Substitutions in an antibody Fv designed against ribosomal protein bS16

The target is small ribosomal subunit protein bS16 from Bdellovibrionota: MLTVRLSRGGRKNDPVYTIVVTDSRKSRDGGFLEKLGQYNPHDATSLKNVKVDRLKALVASGATLSDTVRTLLSNQKIAL

The starting binder is an antibody Fv: VH: QVQLVQSGAEVKKPGASVKVSCKASGYTFTKFSINWMRQAPGQGLEWMGWIDTLLGEAKYADKFQGRVTFTLDTSISTAYMELSRLRSDDTAVYYCARLGNGGTALAYWGQGTLVTVSS VL: DVVMTQSPLSLPVTLGQPASISCRSSQSLLSSEGNQQLHWYLQKPGQSPQLLIYKASNRASGVPDRFSGSGSGTDFTLKISRVEAEDVGVYYCMQSLGSSYTFGQGTKLEIK

Modelled complex:
């Protein structure tokens, strides 16, 4: 099952987030299949480099969005 | 209209903690981070950190790391700043602020909360 | 941390005359996206700070056009073309490029 979620990076007191797609059937070591954008909570233009067309394709093929990603896209008025 | 309304003035003794609230209205609370600043009497502005209202993750300025905690209650669109182990030099007006559409500029400010720490 | 240095710290001005405030940063404030991450605030007596200028040169909504900002890299200037009585207060620059925000020391503008 493909899931679109946020992946936390950066330092403990300086988080950085990437929007990724993962496959629950894949091993733990792979982590994610591809990067789909960036989320920076400290900037009013919080979403950057979002691959909207790729996200639409993934959802059309049955990928699910985490609740957090769903809220984030809705806040930025991105419909998939 | 975006508004940030803070809790009232507080008087504390050294060693105590204080929790200041910041209630937001006029926008979707989870869309914008909340920043916290303070200003000691007769002094300049000092940034304390921010909290992401979507994920609840915070960044603290190094000076306050370990003494300050930011929290949220998203059901009432409210952010909180708690400062512990208060000292007399923590006497200040504390502000919350939200980013504007210009990226990282702080466009909307609360009215300020005076916290007085005295023995 | 990025250090922000304002000058002058005290600025007495005659009504109707121009005023200029300098802000210098310890490192360039140019973002990878090409924006100068330098902002100006006015704190009028007894009030919260209010945003005047963002990204070095853009006036915030409702700010009169007598206020202008300029500069790049490490050197920035706020200008008031004709000072009015309502302009009294403390002016702060703030950088937002680094991992922490930092403010300048403030410039107190007074009518002499």
């Amino acid at each position: 099952m493909l899931t679109v979620r946020l992946s936390r990076g950066g330092r403990k007191n300086d988080p950085v987030y990437t929007i990724v797609v993962t496959d629950s059937r894949k091993s733990r070591d792979g982590g994610f299949l591809e990067k789909l954008g960036q989320y920076n909570p400290h900037d009013a233009t919080s979403l950057k480099n979002v691959k909207v067309d790729r996200l639409k394709a993934l959802v059309a093929s049955g990928a699910t969005l985490s609740d957090t990603v769903r809220t984030l896209l809705s806040n930025q008025k991105i419909a998939l | 209209q975006v508004q940030l309304v803070q809790s009232g003035a507080e008087v504390k003794k050294p060693g105590a903690s204080v929790k200041v609230s910041c209630k937001a209205s006029g926008y979707t609370f989870t869309k914008f981070s909340i920043n916290w600043m303070r200003q000691a009497p007769g002094q300049g502005l000092e940034w304390m950190g921010w909290i992401d209202t979507l994920l609840g993750e915070a960044k603290y300025a190094d000076k306050f790391q370990g003494r300050v905690t930011f929290t949220l209650d998203t059901s009432i669109s409210t952010a909180y700043m708690e400062l512990s182990r208060l000292r007399s030099d923590d006497t200040a007006v504390y502000y919350c602020a939200r980013l504007g559409n210009g990226g990282t500029a702080l466009a909307y400010w609360g009215q300020g909360t005076l916290v007085t720490v005295s023995s | 941390d990025v250090v922000m240095t304002q000058s002058p710290l005290s600025l007495p001005v005659t009504l109707g005359q121009p005023a200029s405030i300098s802000c210098r940063s310890s490192q360039s404030l140019l973002s990878s996206e090409g924006n100068q991450q330098l902002h100006w605030y006015l704190q009028k007596p007894g009030q919260s700070p209010q945003l005047l200028i963002y990204k070095a040169s853009n006036r915030a909504s409702g700010v009169p056009d007598r206020f202008s900002g300029s500069g790049s890299g490490t050197d920035f200037t706020l200008k008031i073309s004709r000072v009015e009585a309502e302009d009294v207060g403390v002016y702060y620059c703030m950088q937002s490029l680094g991992s922490s925000y930092t403010f300048g020391q403030g410039t107190k503008l007074e009518i002499k």

Numbering is sequential along each chain, and binder residues are labelled heavy or light. The site on the target spans strands (Leu6, Arg8, Tyr17, Tyr39), a helical surface (Thr68, Thr71, Leu72, Asn75) and loops (Asn13 to Pro15, Pro41 to Ala44, Lys48). In the starting design, heavy CDR-H2 lies across the strands and the adjoining helical surface, CDR-H1 reaches target Asn75, and CDR-H3 meets the loop around target Asp43. The light chain contacts target His42 and Lys48. All structures and effects on binding described here come from calculation, not from experiment. Each mutant is built from, and compared with, the best design so far, called the incumbent.

With heavy L55V, predicted affinity rises, and the mutant becomes the incumbent. Heavy Leu55, in CDR-H2, rests against target Leu6, Tyr17, Tyr39 and Thr68. The shorter valine keeps only the contact with target Tyr17, while nearby heavy Glu57 gains packing against target Pro15. A compact, β-branched side chain may let the loop settle more comfortably, even though it touches less of the target itself.

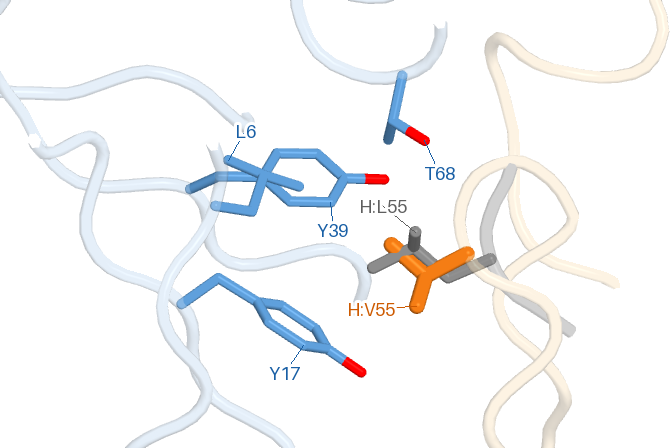
Heavy L55V is shown with the old side chain in gray, the new one in orange, and target Leu6, Tyr17, Tyr39 and Thr68 in blue. The close-ups each come from a single predicted structure, whose polar contacts are dashed; the description keeps to bonds found in a majority of the models.

Heavy D52I brings a large predicted loss and is dropped. Heavy Asp52, also in CDR-H2, hydrogen bonds to target Tyr39 and lies against both that residue and target Pro41. Isoleucine has no polar group to offer the tyrosine hydroxyl, which is a plausible cause. The mutant cannot be placed reliably on the target, so its new contacts are unknown.

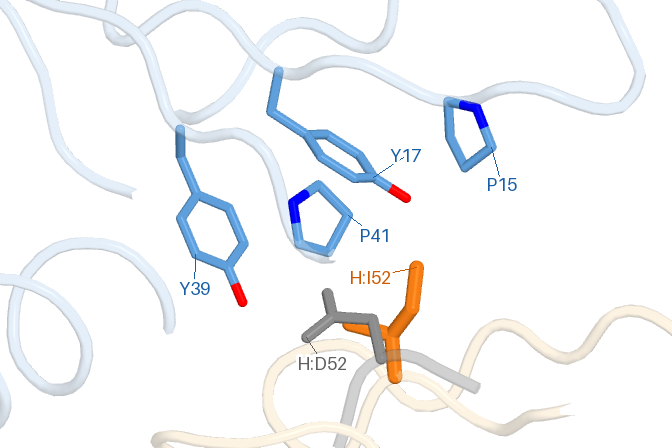
Heavy D52I is shown with target Pro15, Tyr17, Tyr39 and Pro41.

Heavy E57D leaves predicted affinity about the same, and the incumbent stays. The CDR-H2 glutamate forms a salt bridge with target Arg8, hydrogen bonds to target Tyr17, and leans on target Arg8 and Pro15. Aspartate preserves both polar interactions while packing against target Pro15 and Tyr17. The carboxylate apparently reaches its partners from either length of side chain.

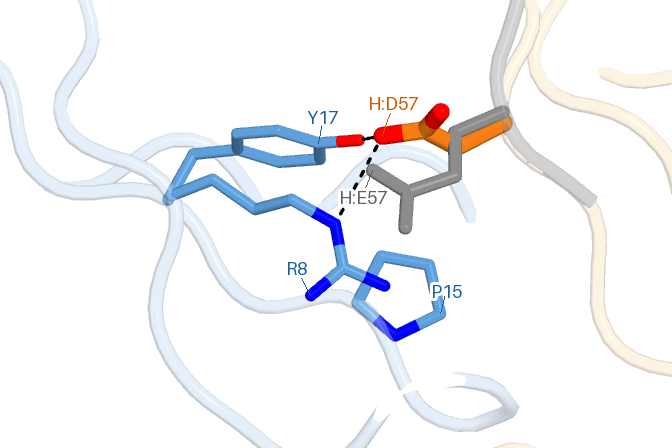
Heavy E57D appears beside target Arg8, Pro15 and Tyr17.

When heavy D52I is combined with light E33K, the modelled interaction gets much weaker, and neither substitution is kept. The pair removes the side chain that hydrogen bonds to target Tyr39 and reverses the charge of light Glu33, the CDR-L1 residue that forms a salt bridge with target Lys48. No dependable binding geometry emerges. Heavy D52I alone already gives a large predicted loss, so the cost of the charge reversal, if any, cannot be read here.

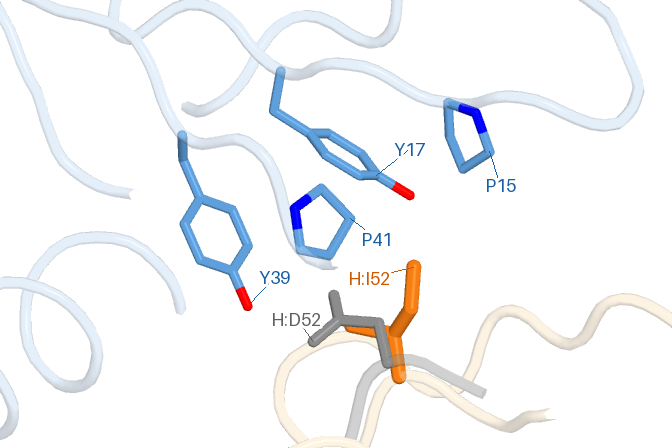
The heavy D52I substitution of this pair is drawn with target Pro15, Tyr17, Tyr39 and Pro41.

Heavy K59T together with heavy G100M is strongly disfavored by the calculation and is set aside. Heavy Lys59, in CDR-H2, lies along target Asn13 and hydrogen bonds to its backbone, while heavy Gly100, in CDR-H3, only grazes target Ala44. Threonine may be too short to replace the lysine, and methionine may crowd or reshape a loop that relies on glycine. The mutant's placement is too uncertain to show new contacts, and neither substitution can be singled out.

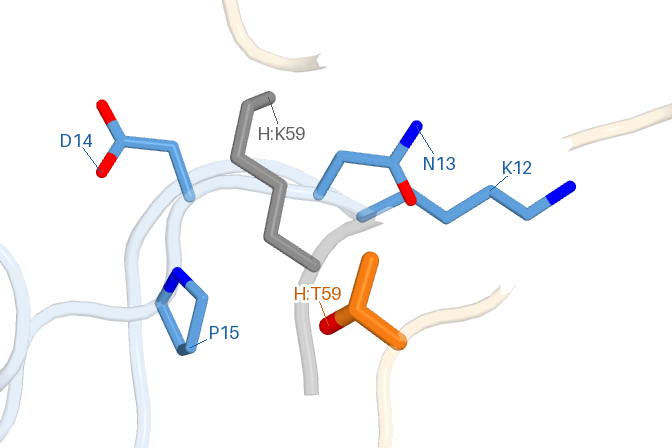
Heavy K59T is shown near target Lys12, Asn13, Asp14 and Pro15.

For heavy W50L with heavy A58N, predicted affinity falls steeply, and the incumbent stands. Both positions are in CDR-H2. Heavy Trp50 packs against target Pro15, Pro41 and His42 and hydrogen bonds to the histidine, whereas heavy Ala58 hardly reaches target Asn13 and Pro15. Leucine lacks the broad ring and the hydrogen bond donor of tryptophan, so losing this bridge between target loops is a reasonable explanation. It remains an inference, because the substitutions come together and yield no trustworthy model of the complex.

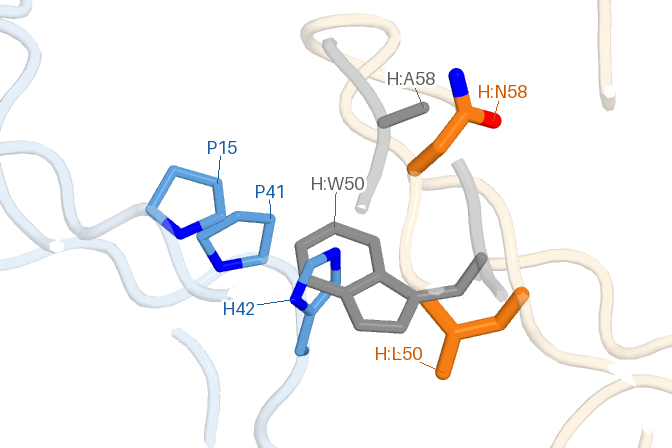
Heavy W50L and A58N are drawn with target Pro15, Pro41 and His42.

Heavy S33P gives a predicted gain and is carried forward. In the incumbent, this CDR-H1 serine makes only glancing contact with target Pro41 and His42, and proline does the same. The contacts therefore do not explain the result. Proline restricts the backbone and might hold the loop in a shape suited to the site.

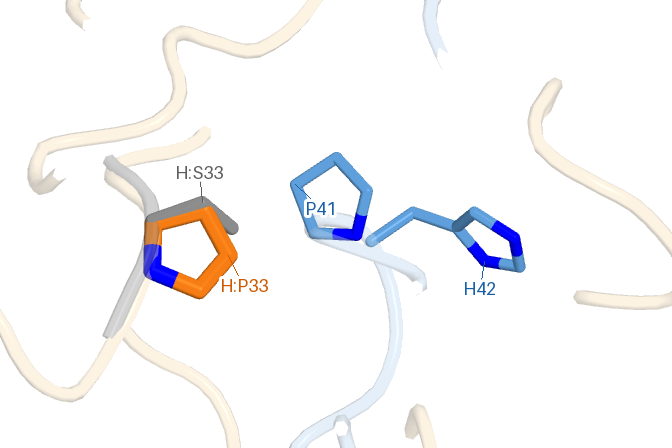
Heavy S33P appears next to target Pro41 and His42.

With heavy T28P and heavy L99K together, the modelled interaction gets stronger, and both enter the incumbent. Heavy position 28, in CDR-H1, only brushes target Asn75 as either residue. In CDR-H3, heavy Leu99 packs against target Asp43 and Ala44, and lysine replaces that packing with a hydrogen bond to the backbone of target Asp43. Elsewhere, heavy Pro33 settles onto target Pro41, heavy Thr104 meets target Ala44, and light Tyr101 gains a hydrogen bond to target His42. Target Asp14 loses a salt bridge with heavy Lys59 and a hydrogen bond with light Ser99. An amine may suit the polar loop around target Asp43 better than a hydrocarbon does, and proline may stiffen CDR-H1, but the credit cannot be divided.

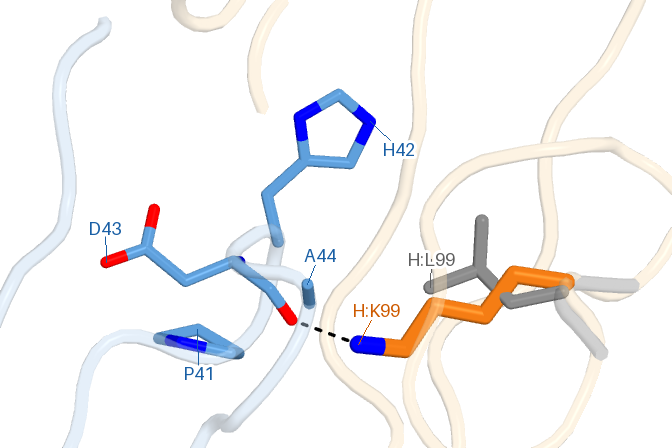
Heavy L99K is shown with target Pro41, His42, Asp43 and Ala44.

On this new incumbent, heavy D52I lowers predicted affinity and is not retained. This time the complex can be modelled: isoleucine sits against target Tyr17 and Pro41, giving up the aspartate's hydrogen bond and packing with target Tyr39. Heavy Trp50 also loses its packing against target Pro41. Hydrogen bonds disappear between the heavy Thr30 backbone and target Asn75, and between heavy Gln65 and target Asn13. The aspartate seems to help position the binder well beyond its own neighbors.

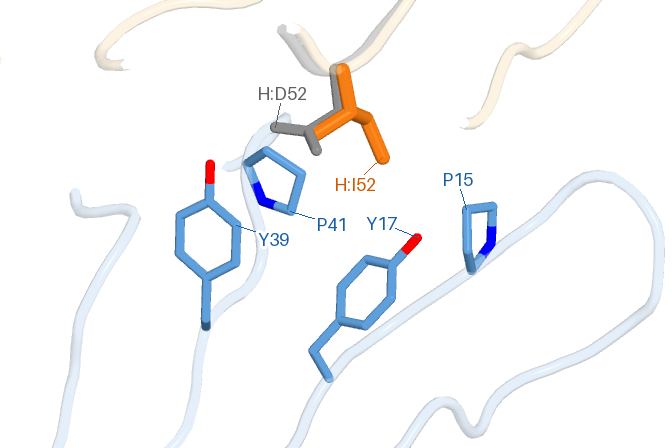
Heavy D52I is drawn among target Pro15, Tyr17, Tyr39 and Pro41.

Heavy A58S produces no clear change in predicted affinity and is not adopted. Alanine and serine are both small, and both stay at the fringe of target Asn13 and Pro15. Light Ser99 gains a hydrogen bond to target Asp14, while light Tyr101 loses its hydrogen bond and packing with target His42. These shifts may offset each other or may simply matter little.

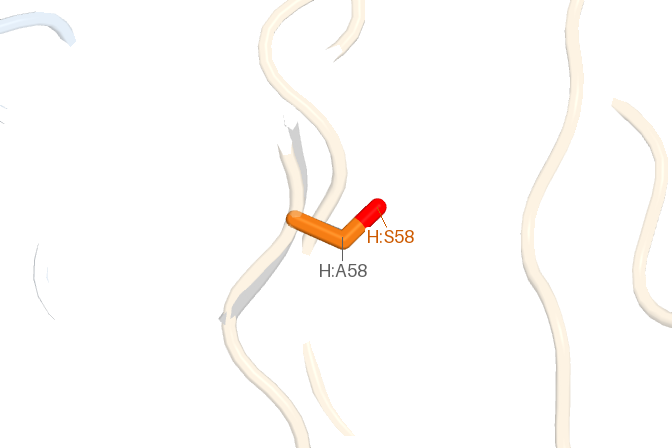
Heavy A58S is shown with no target residue close enough to draw.

Pairing heavy D52I with light Q37L results in a predicted loss, so the incumbent remains. Isoleucine again abandons target Tyr39 and lies against target Tyr17 and Pro41. The heavy Thr30 backbone loses its hydrogen bond to target Asn75, as does light Tyr101 to target His42. Light position 37, in CDR-L1, has no persistent contact with the target before or after. The outcome resembles that of heavy D52I alone, which probably accounts for it.

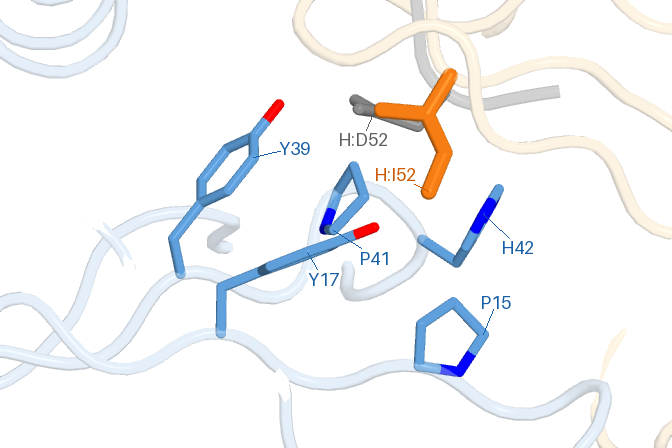
Heavy D52I appears with target Pro15, Tyr17, Tyr39, Pro41 and His42.

With heavy V55L, which restores the starting residue, predicted affinity is much lower, and valine is kept. Valine touches only target Tyr17, whereas leucine also reaches target Leu6 and Thr68. However, heavy Asp52 no longer packs against target Tyr39, and light Tyr101 loses its hydrogen bond to target His42. The longer side chain may push its neighbors out of their preferred fit. Valine is thus favored over leucine in both directions and in different backgrounds.

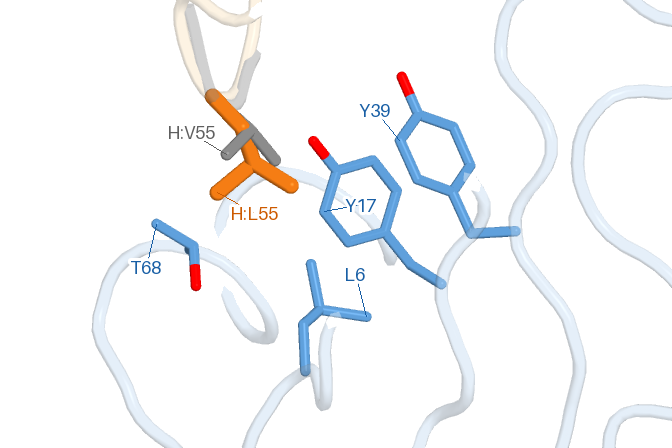
Heavy V55L is shown against target Leu6, Tyr17, Tyr39 and Thr68.

Heavy G103A is neither favored nor disfavored by the calculation, and glycine stays. Either residue at this CDR-H3 position only skims target Ala44. Heavy Lys99 gains a hydrogen bond to the backbone of target Ala44, and heavy Thr104 gains packing against target Asp43. The loop appears to have room for a methyl group, although the added contacts bring no evident benefit.

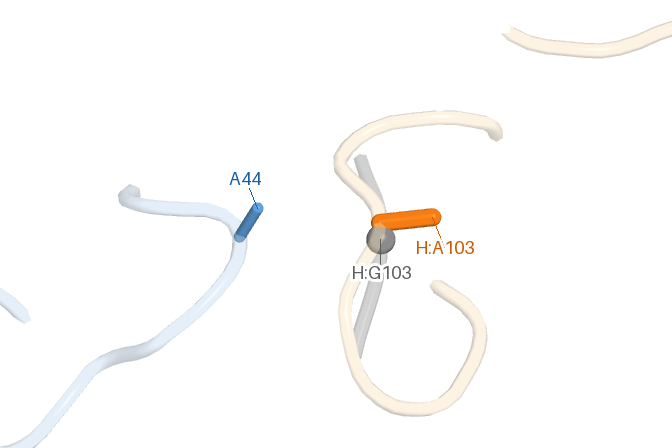
Heavy G103A is drawn beside target Ala44.

After light A60F, the modelled interaction is about as strong as before, and the incumbent is unchanged. Neither alanine nor phenylalanine at this CDR-L2 position makes lasting contact with the target. The added ring presumably has nothing on bS16 to pack against.

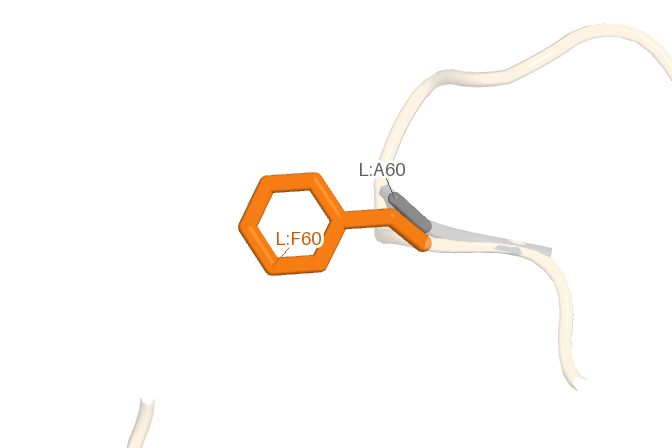
Light A60F is shown without target residues, none being near enough to draw.

Light S100T likewise leaves predicted affinity level and is not carried forward. This CDR-L3 position does not steadily engage the target as either serine or threonine. Elsewhere, heavy Pro33 loses its packing against target Pro41, and hydrogen bonds lapse between heavy Gln65 and target Asn13 and between light Tyr101 and target His42. The neutral outcome suggests that these particular contacts are not decisive.

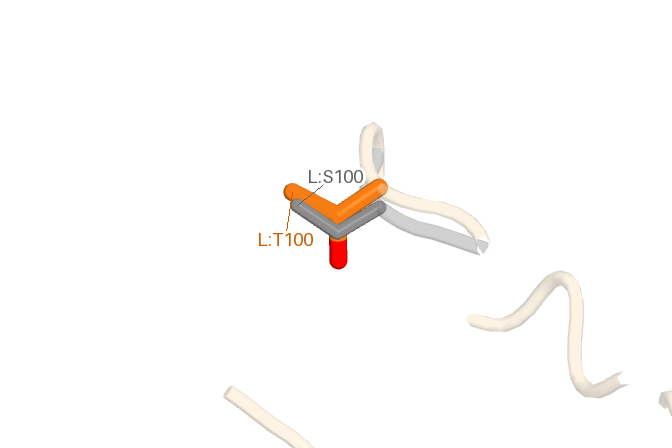
Light S100T appears with no target residue within drawing distance.

With light E33R, predicted affinity is essentially unchanged, and glutamate is retained. The salt bridge from light Glu33 to target Lys48 disappears, and arginine makes only marginal contact with target Thr45 and Lys48. That even a charge reversal is tolerated suggests that this ion pair contributes little, as is common where water competes for both charges.

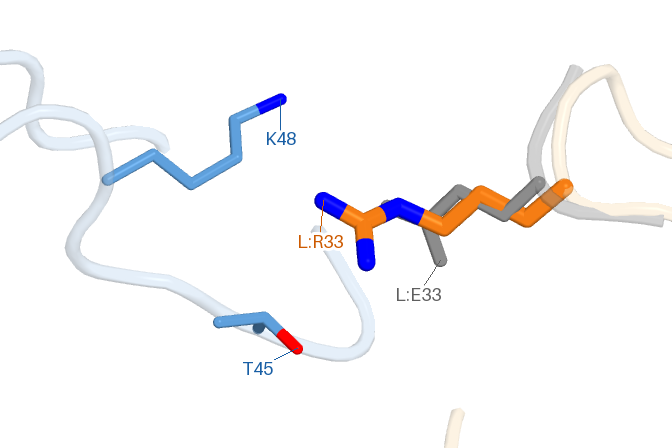
Light E33R is shown near target Thr45 and Lys48.

The best design overall carries heavy T28P, S33P, L55V and L99K, with the light chain unaltered. Its predicted affinity is much higher than that of the starting design, and its interface is modelled with confidence.

Its sequence is: VH: QVQLVQSGAEVKKPGASVKVSCKASGYPFTKFPINWMRQAPGQGLEWMGWIDTLVGEAKYADKFQGRVTFTLDTSISTAYMELSRLRSDDTAVYYCARKGNGGTALAYWGQGTLVTVSS VL: DVVMTQSPLSLPVTLGQPASISCRSSQSLLSSEGNQQLHWYLQKPGQSPQLLIYKASNRASGVPDRFSGSGSGTDFTLKISRVEAEDVGVYYCMQSLGSSYTFGQGTKLEIK

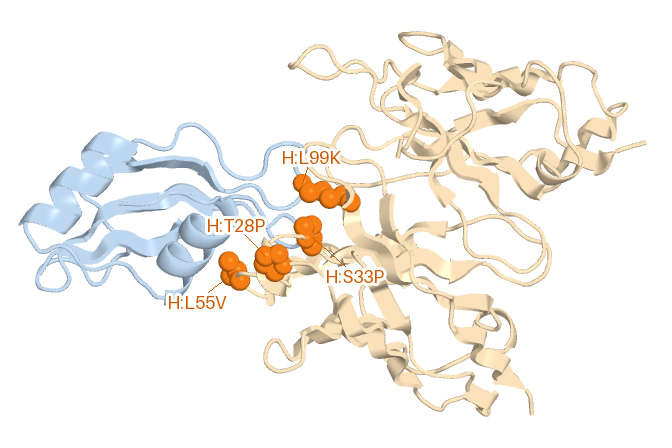
The whole final complex is shown with the target in pale blue, the binder in pale orange, and the side chains that differ from the start as orange spheres.

Against this target, the predictions favor an interface centered on heavy CDR-H2. They prefer aspartate to isoleucine at heavy 52, facing target Tyr39, and compact valine to leucine at heavy 55, against target Tyr17. Either acidic residue serves at heavy 57, opposite target Arg8. Heavy Trp50, spanning target Pro15, Pro41 and His42, and heavy Lys59, reaching target Asn13, appear worth preserving, although each is changed only as part of a pair. Heavy Leu54 supplies nonpolar packing between target Tyr39 and the helical surface, and heavy Thr30 and Lys31 meet target Asn75, but these positions are untested.

Around this core, the calculation favors proline at heavy 33, and proline at heavy 28 together with a lysine at heavy 99 that hydrogen bonds to the backbone of target Asp43. Small residues at heavy 58 and 103 are tolerated, and the single substitutions tried in the light chain make little difference. The changes to avoid are a hydrophobic replacement such as isoleucine for heavy Asp52, the longer leucine at heavy 55 despite its wider reach, and the heavy pairs W50L with A58N and K59T with G100M.